Biochemist: The target is the glycosyl transferase family 28 C-terminal domain-containing protein from Lactobacillales.

Target sequence: MIFVTVGSQKFQFNRLIKMVDKFIEDGKISDNEVIGQIGSCSYEPKNFKTKKFYEKIFINELYDKADIIITHGGTGSIISALERNKKVIVIPRESKYGEHVDDHQFQITKLFVELNYCFEATDEESFSRCLARISEHKFSKFKSNNDFFFSNLLNLINSESV

Starting minibinder: MSLKEKRKKLFEILDKGEKLAEEILEENLIKDAEKIKEFEKVLDEFNEFVEENPGIMKSDPEDQKEVKELRKKLAEFFIIAVKYNIAMNQ

In silico complex, binder last:
């Protein structure tokens, strides 16, 4: 099972959703089950199930069931996957496409890629390469020495203004 | 304590923790039990303060700059906390 998420923020990220949809249509993703959380994205994919938002209990079940997480690079999404030893591909937002870029999430994503915790894909060519390699790649395992601290810190980082 | 005072206190906790973690990593003190205990006390202080003060990141239009600066500090602290965590696992 593949879980695709752009998180729960209000920002559009149709490019990620369209890329996954196209890759399923072209047979480049052959998994029997692909489930997405598309947030406020206006594009509705044709080839996989999505909801705008999932309740917390159900989102945790999706993280538990997934073999691969495809994410926009939200720090909470990455850590949720890594704590469960899941394989992660990050497709980051880019300002050249008019997408909202969060500099801190970008810096954290770069660190995690450098440490071999996840892959990053910036276009269709790199995404295809990530998919081809992900089943056999040996990622570093993230071990938290203080889960309570990291959970609290991430909740504050990811909290939204009212 | 006002929300502004709570955020200032949280910023001070984060700053203390960041400086300790930088010292431990830069001076290779990961086996110095006294320095490790000192840092872990700051993590406990952070956890306790955050749990006692829900809504500390909730902002009105008037304090959005303050909350953005605090979010930046939290992200910087997260980066060094990950580095510290990796060093402690070696």

Structural biologist: Every structure and binding outcome here is predicted by computation, not measured.

Biochemist: The first candidate is L74W. What does that leucine touch?

Structural biologist: It sits in the binder's third helix, against target L153, L156 and I157. With tryptophan, the modelled interaction is about as strong as before, so the starting design stays. The ring keeps those contacts and adds a hydrogen bond to the L153 backbone. This greasy patch apparently has room for more bulk without rewarding it.

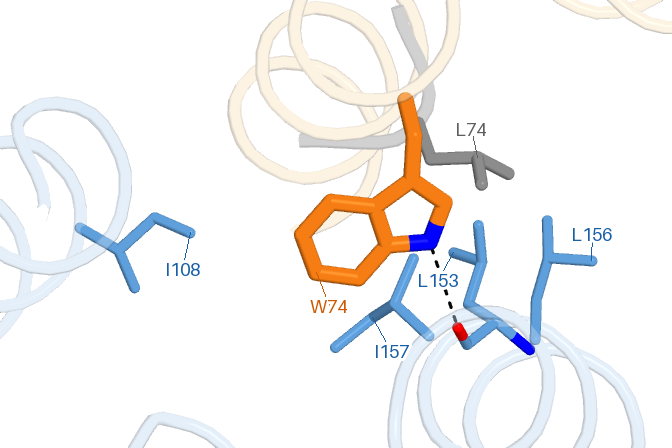
Binder mutation L74W beside target L153, L156 and I157, with the old side chain gray, the new one orange and target residues blue. In every panel, a dashed line is a polar contact in that particular model; the text follows the consensus of the predictions, so the two can differ.

Biochemist: What about L43M?

Structural biologist: L43, in the binder's second helix, rests on target F149. By the model, this candidate is about equally likely to bind, and it is set aside. Methionine keeps F149 and reaches target N146, but a flexible, nonpolar side chain probably offers that amide little.

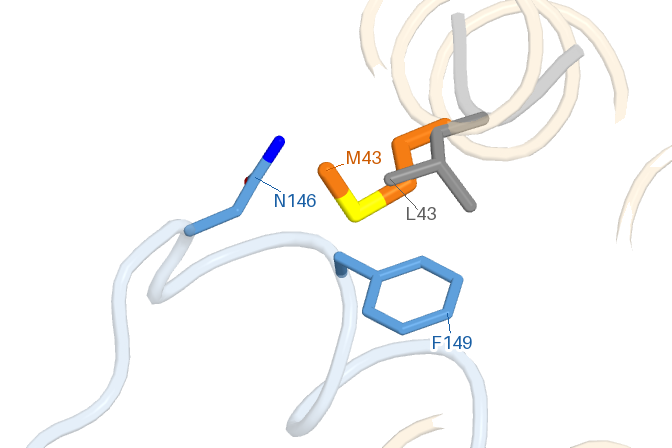
L43M with target N146 and F149.

Biochemist: And R71Y?

Structural biologist: R71, in the binder's third helix, hydrogen-bonds to the backbone of target I157 and S159. The modelled interaction gets stronger, making this the best design so far. Tyrosine gives up those bonds and lies against target I157 and E160. A rigid ring may cover the edge of the hydrophobic patch better than a mobile, charged arginine.

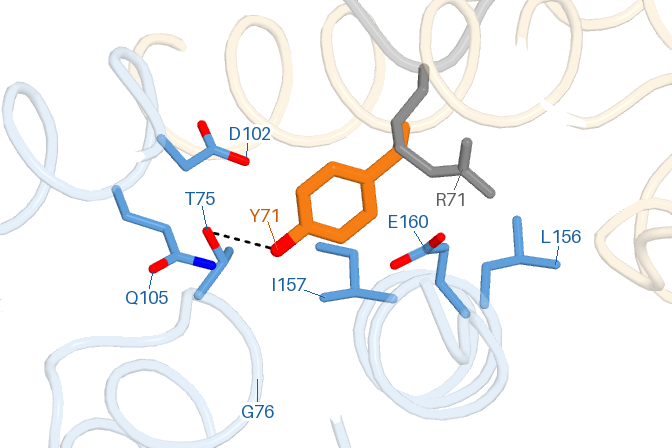
R71Y with nearby target residues, including D102, I157 and E160.

Biochemist: What does L43Q do on top of that?

Structural biologist: It replaces the leucine resting on target F149. The candidate is more likely to bind, by the model, and Q43 is carried forward with Y71. Glutamine still touches F149 and now hydrogen-bonds to target N146. Methionine reached N146 too, so the benefit probably comes from polar pairing rather than reach.

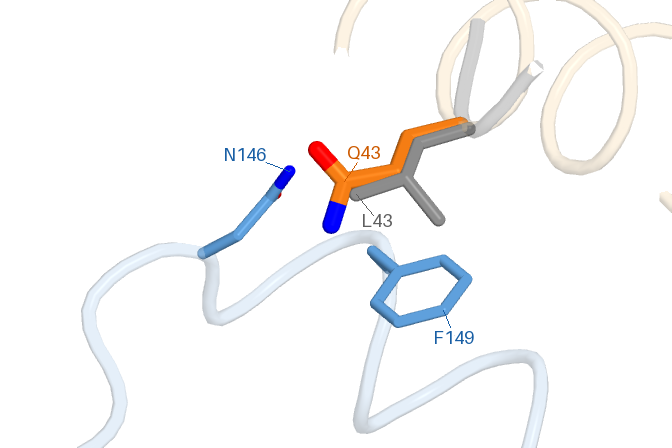
L43Q with target N146 and F149.

Biochemist: How does I36V fare?

Structural biologist: I36, in the binder's second helix, has no lasting contact with the target. The modelled interaction is essentially unchanged, and isoleucine stays. Valine makes no steady contact either, so losing a methyl group here seems to matter little.

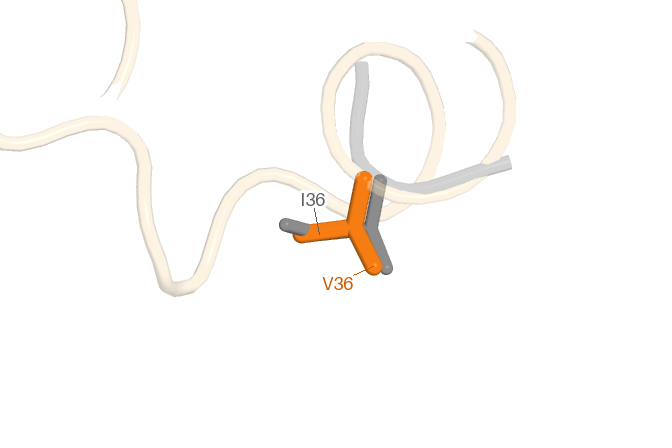
I36V, with no target residue near enough to draw.

Biochemist: And the charge reversal E52K?

Structural biologist: E52 is on the same helix, also without a consistent target partner. The model finds binding about as likely as before, so the mutation is dropped. Lysine finds no partner either, which presumably leaves the charge with little influence.

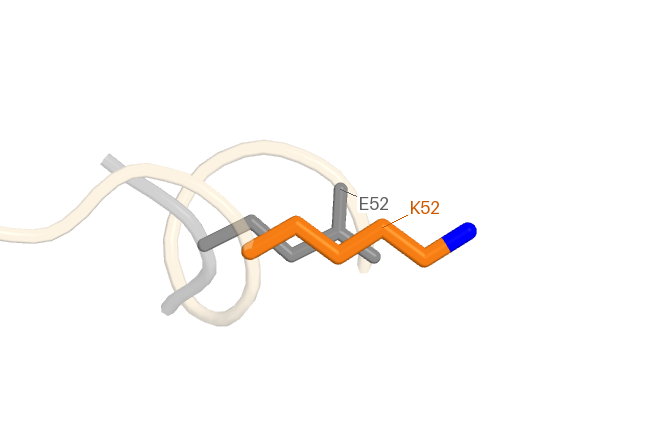
E52K, with no target residue within drawing range.

Biochemist: What happens with K35Y, Q43L and N47K together?

Structural biologist: All lie in the binder's second helix. K35 has no steady target contact, Q43 bonds to target N146 and touches F149, and N47 lies against target F148 and F149 while hydrogen-bonding to N152. This candidate is far less likely to bind, by the model, and is discarded. No reliable bound arrangement emerges. Removing both hydrogen-bonding amides is a plausible cause, but the individual effects cannot be separated.

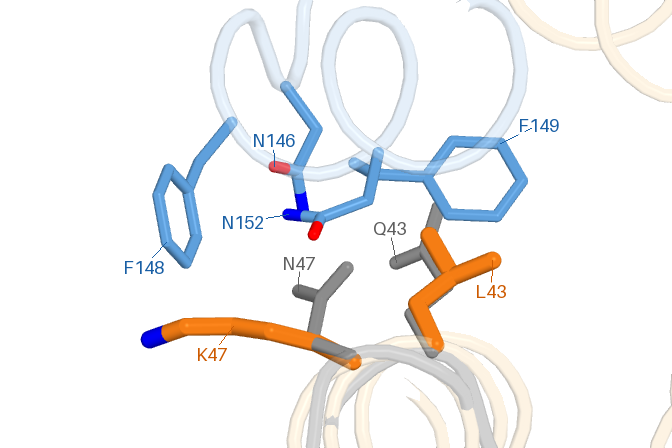
N47K and Q43L with target N146, F148, F149 and N152.

Biochemist: What about F46L, F77Y and I79V?

Structural biologist: Binder F46, in the second helix, covers target F149, N152, L153 and L156. In the third, F77 touches target F149 and L153, and binder I79 meets target I108 and L111. The modelled interaction gets much weaker, so none is kept. The binder cannot be placed with confidence. Shrinking two hydrophobic side chains and adding a hydroxyl to another may spoil a close fit, though no single mutation can be blamed.

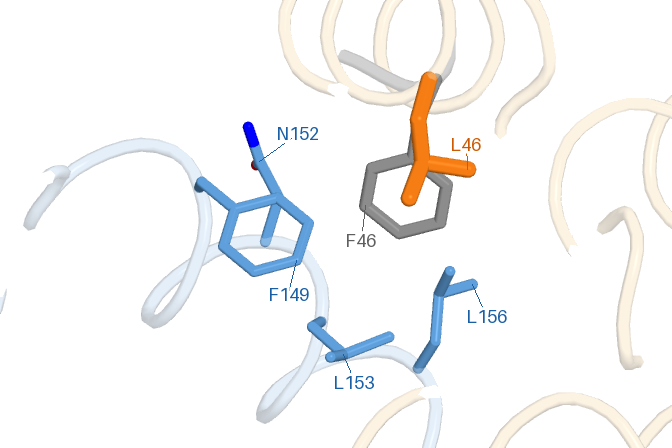
F46L with target F149, N152, L153 and L156.

Biochemist: What does K68R do?

Structural biologist: K68, in the binder's third helix, does not consistently touch the target. The modelled interaction holds roughly level, and lysine stays. Arginine preserves the charge and likewise finds no steady partner.

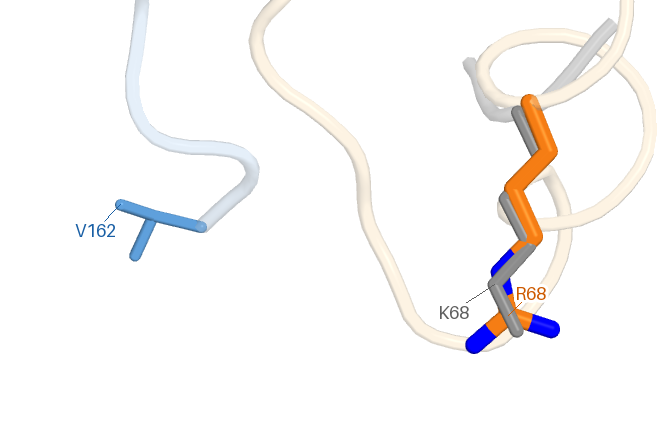
K68R with target V162.

Biochemist: And L74D?

Structural biologist: In the best design so far, binder L74 rests on target L156. With aspartate, binding is much less likely, by the model, and leucine is retained. No dependable complex is predicted. Since tryptophan was tolerated, the likely trouble is burying a charge against a hydrophobic surface, where nothing replaces the water it sheds.

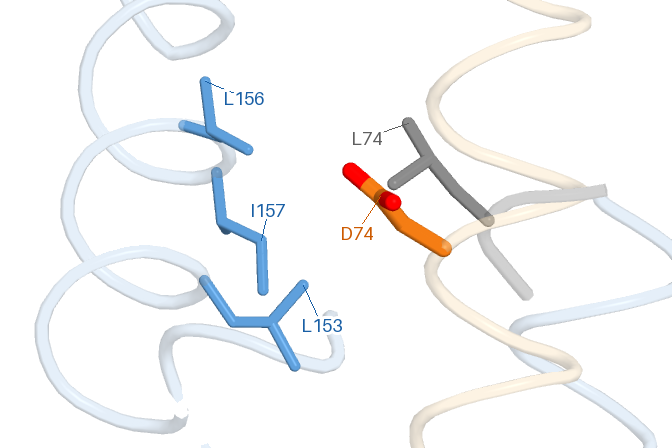
L74D with target L153, L156 and I157.

Biochemist: How about N85D?

Structural biologist: N85, late in the binder's third helix, hydrogen-bonds to the backbone of target K143 and N145 and touches S144, N145 and F150. The modelled interaction weakens sharply, so asparagine stays. Aspartate keeps a bond to the N145 backbone but loses the one to K143, and binder Q43 loses its bond to target N146. Asparagine both donates and accepts hydrogen bonds, whereas charged aspartate only accepts, and this target loop probably needs the donor.

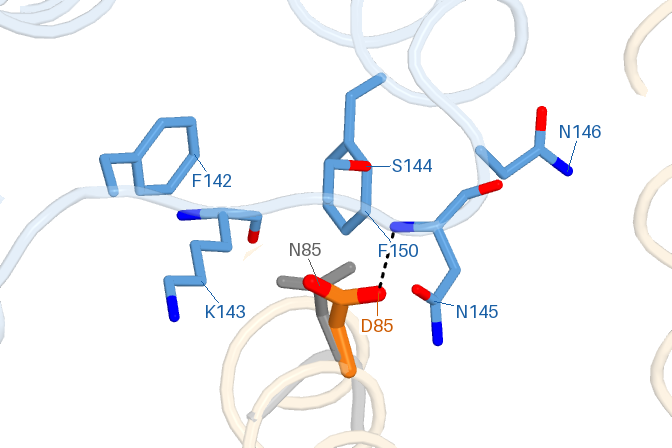
N85D with target residues F142 through N146 and F150.

Biochemist: What comes of L14V, A81S and I86A?

Structural biologist: L14, in the binder's first helix, has no steady target contact. In the third, A81 touches target F149 and F150, and I86 touches target L115 and Y117. The candidate is far more likely to bind, by the model, and becomes the best design so far, with all three mutations carried forward. V14 still makes no steady contact, S81 keeps both phenylalanines, and A86 keeps only L115. Binder L74 regains target L153, while binder F78 loses target L154. Less bulk at 86 might let the helix settle better, but the contacts do not explain so large a gain, and no one mutation can be credited.

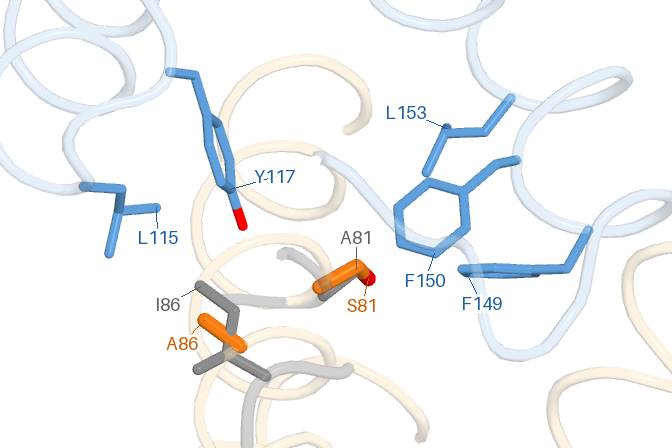
A81S and I86A with target L115, Y117, F149, F150 and L153.

Biochemist: What about F78Y, S81L and N85M?

Structural biologist: Binder F78 sits in a largely hydrophobic pocket formed by target T75, I79, I108, F112, F150, L153 and I157. Binder S81 touches target F149 and F150, and N85 bonds to target K143 and N145. Together the mutations make the modelled interaction far weaker, and they are dropped. Y78 loses target I79, F112 and F150, L81 keeps its neighbours, and M85 only grazes the loop. Losing the amide's bonds fits the aspartate result, although the added hydroxyl at 78 or bulk at 81 could also contribute.

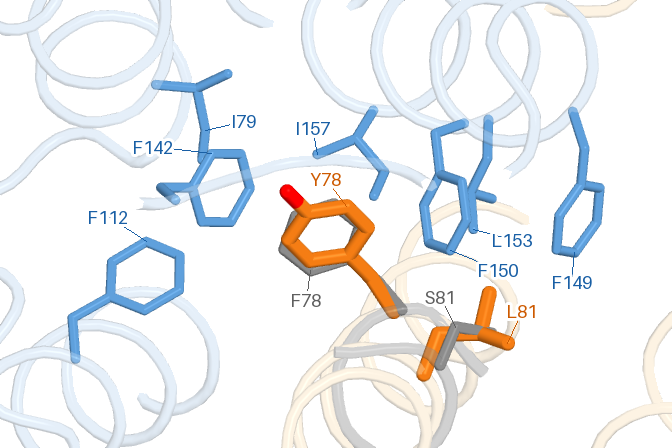
F78Y and S81L with target I79, F112, F149, F150, L153 and I157.

Biochemist: And Q43M with E76H and F78M?

Structural biologist: Binder Q43 bonds to target N146, E76 in the third helix just brushes target H104, and F78 fills the pocket. By the model, this combination is less likely to bind, so it is not kept. M43 touches target N146 and F149 without the hydrogen bond, and H76 has no steady contact. M78 retains much of the pocket and adds target L154, but loses T75 and F112. Either the missing bond or the missing ring could be responsible.

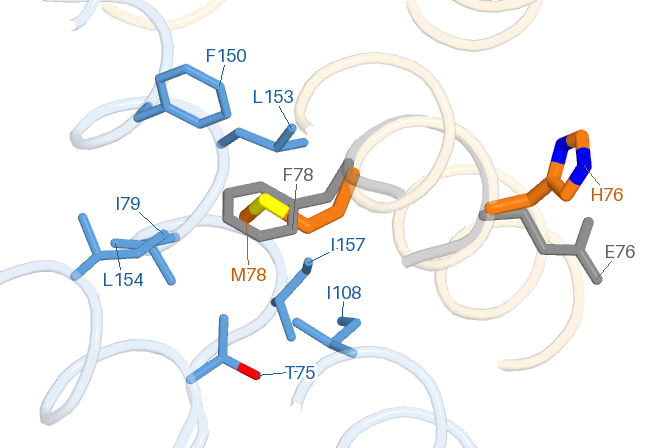
F78M and E76H, with target residues including T75, I79, I108, F150 and L153.

Biochemist: What does K83F do?

Structural biologist: K83, in the binder's third helix, lies against target L111. The modelled interaction becomes much weaker, and lysine stays. Phenylalanine touches target L111 and L115, while binder A86 loses L115. The ring may crowd its neighbour, or the charge may matter, but the contacts hardly account for a drop this large.

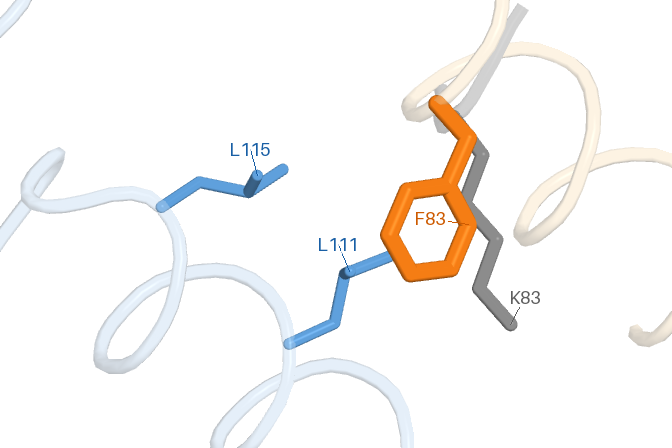
K83F with target L111 and L115.

Biochemist: What about Q43M alone?

Structural biologist: Again it replaces the glutamine that bonds to target N146 and touches F149. Binding is less likely, by the model, so glutamine remains. Methionine touches both residues but loses the bond, and a new one from binder N47 to target N146 apparently does not compensate. That supports a preference for an amide at 43. It could also explain the preceding combination containing Q43M, leaving the cost of F78M uncertain.

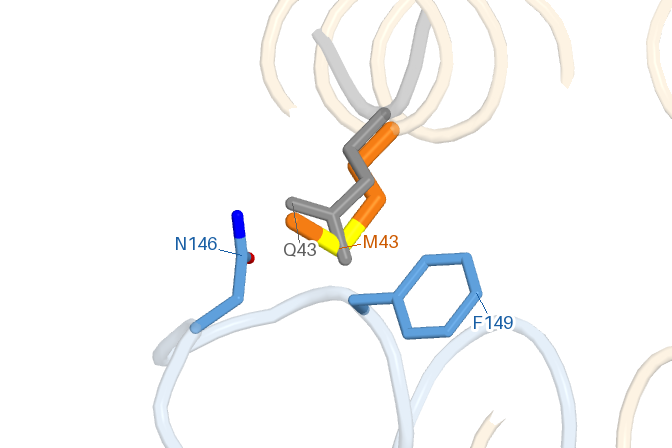
Q43M with target N146 and F149.

Biochemist: And E51R, A75L and N89H?

Structural biologist: Binder E51, in the second helix, touches target F148, and A75, in the third, touches target H104. Near the binder's end, N89 hydrogen-bonds to target N145 and the K143 backbone. The modelled interaction gets weaker, and the candidate is set aside. R51 loses F148, L75 adds target I108, and H89 keeps its bonds. Elsewhere, binder Q43 and Y71 lose hydrogen bonds to target N146 and D102, respectively. The larger side chains may shift the binder, though their separate effects are unknown.

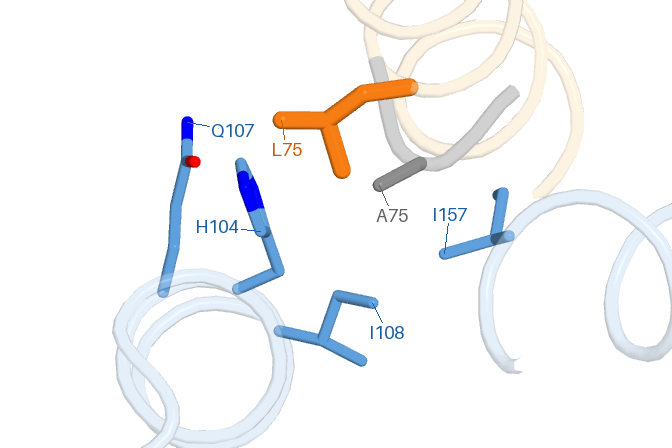
A75L with target H104, Q107, I108 and I157.

Biochemist: Which design comes out best overall?

Structural biologist: The one carrying L14V, L43Q, R71Y, A81S and I86A. By the model, it is far more likely to bind than the starting design, and its interface is confidently predicted.

Its sequence is: MSLKEKRKKLFEIVDKGEKLAEEILEENLIKDAEKIKEFEKVQDEFNEFVEENPGIMKSDPEDQKEVKELYKKLAEFFIISVKYNAAMNQ

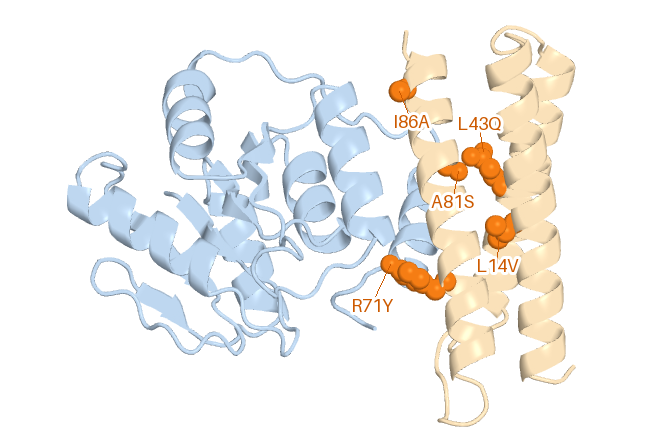
The whole final complex, with the target pale blue, the binder pale orange and side chains that differ from the start as orange spheres.

Biochemist: What does this target want from a binder?

Structural biologist: The predictions favor a hydrophobic centre with neutral hydrogen-bonding groups around it. Binder F46, L74 and F77 cover the target helix bearing F149, L153 and L156, and F78 occupies the adjoining pocket. Position 74 takes leucine or tryptophan. The phenylalanines look worth keeping, although they were only changed in combinations.

Around that centre, the model favors glutamine at 43 for target N146, asparagine at 85 for the K143 to N145 loop, and tyrosine at 71, which in the final design touches target I157 and bonds to D102. Binder N47 and N89 add further hydrogen bonds. Small residues at 81 and 86 are favored as part of a set with V14, while the substitutions at 36, 52 and 68 make little difference.

The predictions argue against aspartate at 74 or 85, methionine in place of Q43, and phenylalanine at 83, even though that ring reaches more of the target.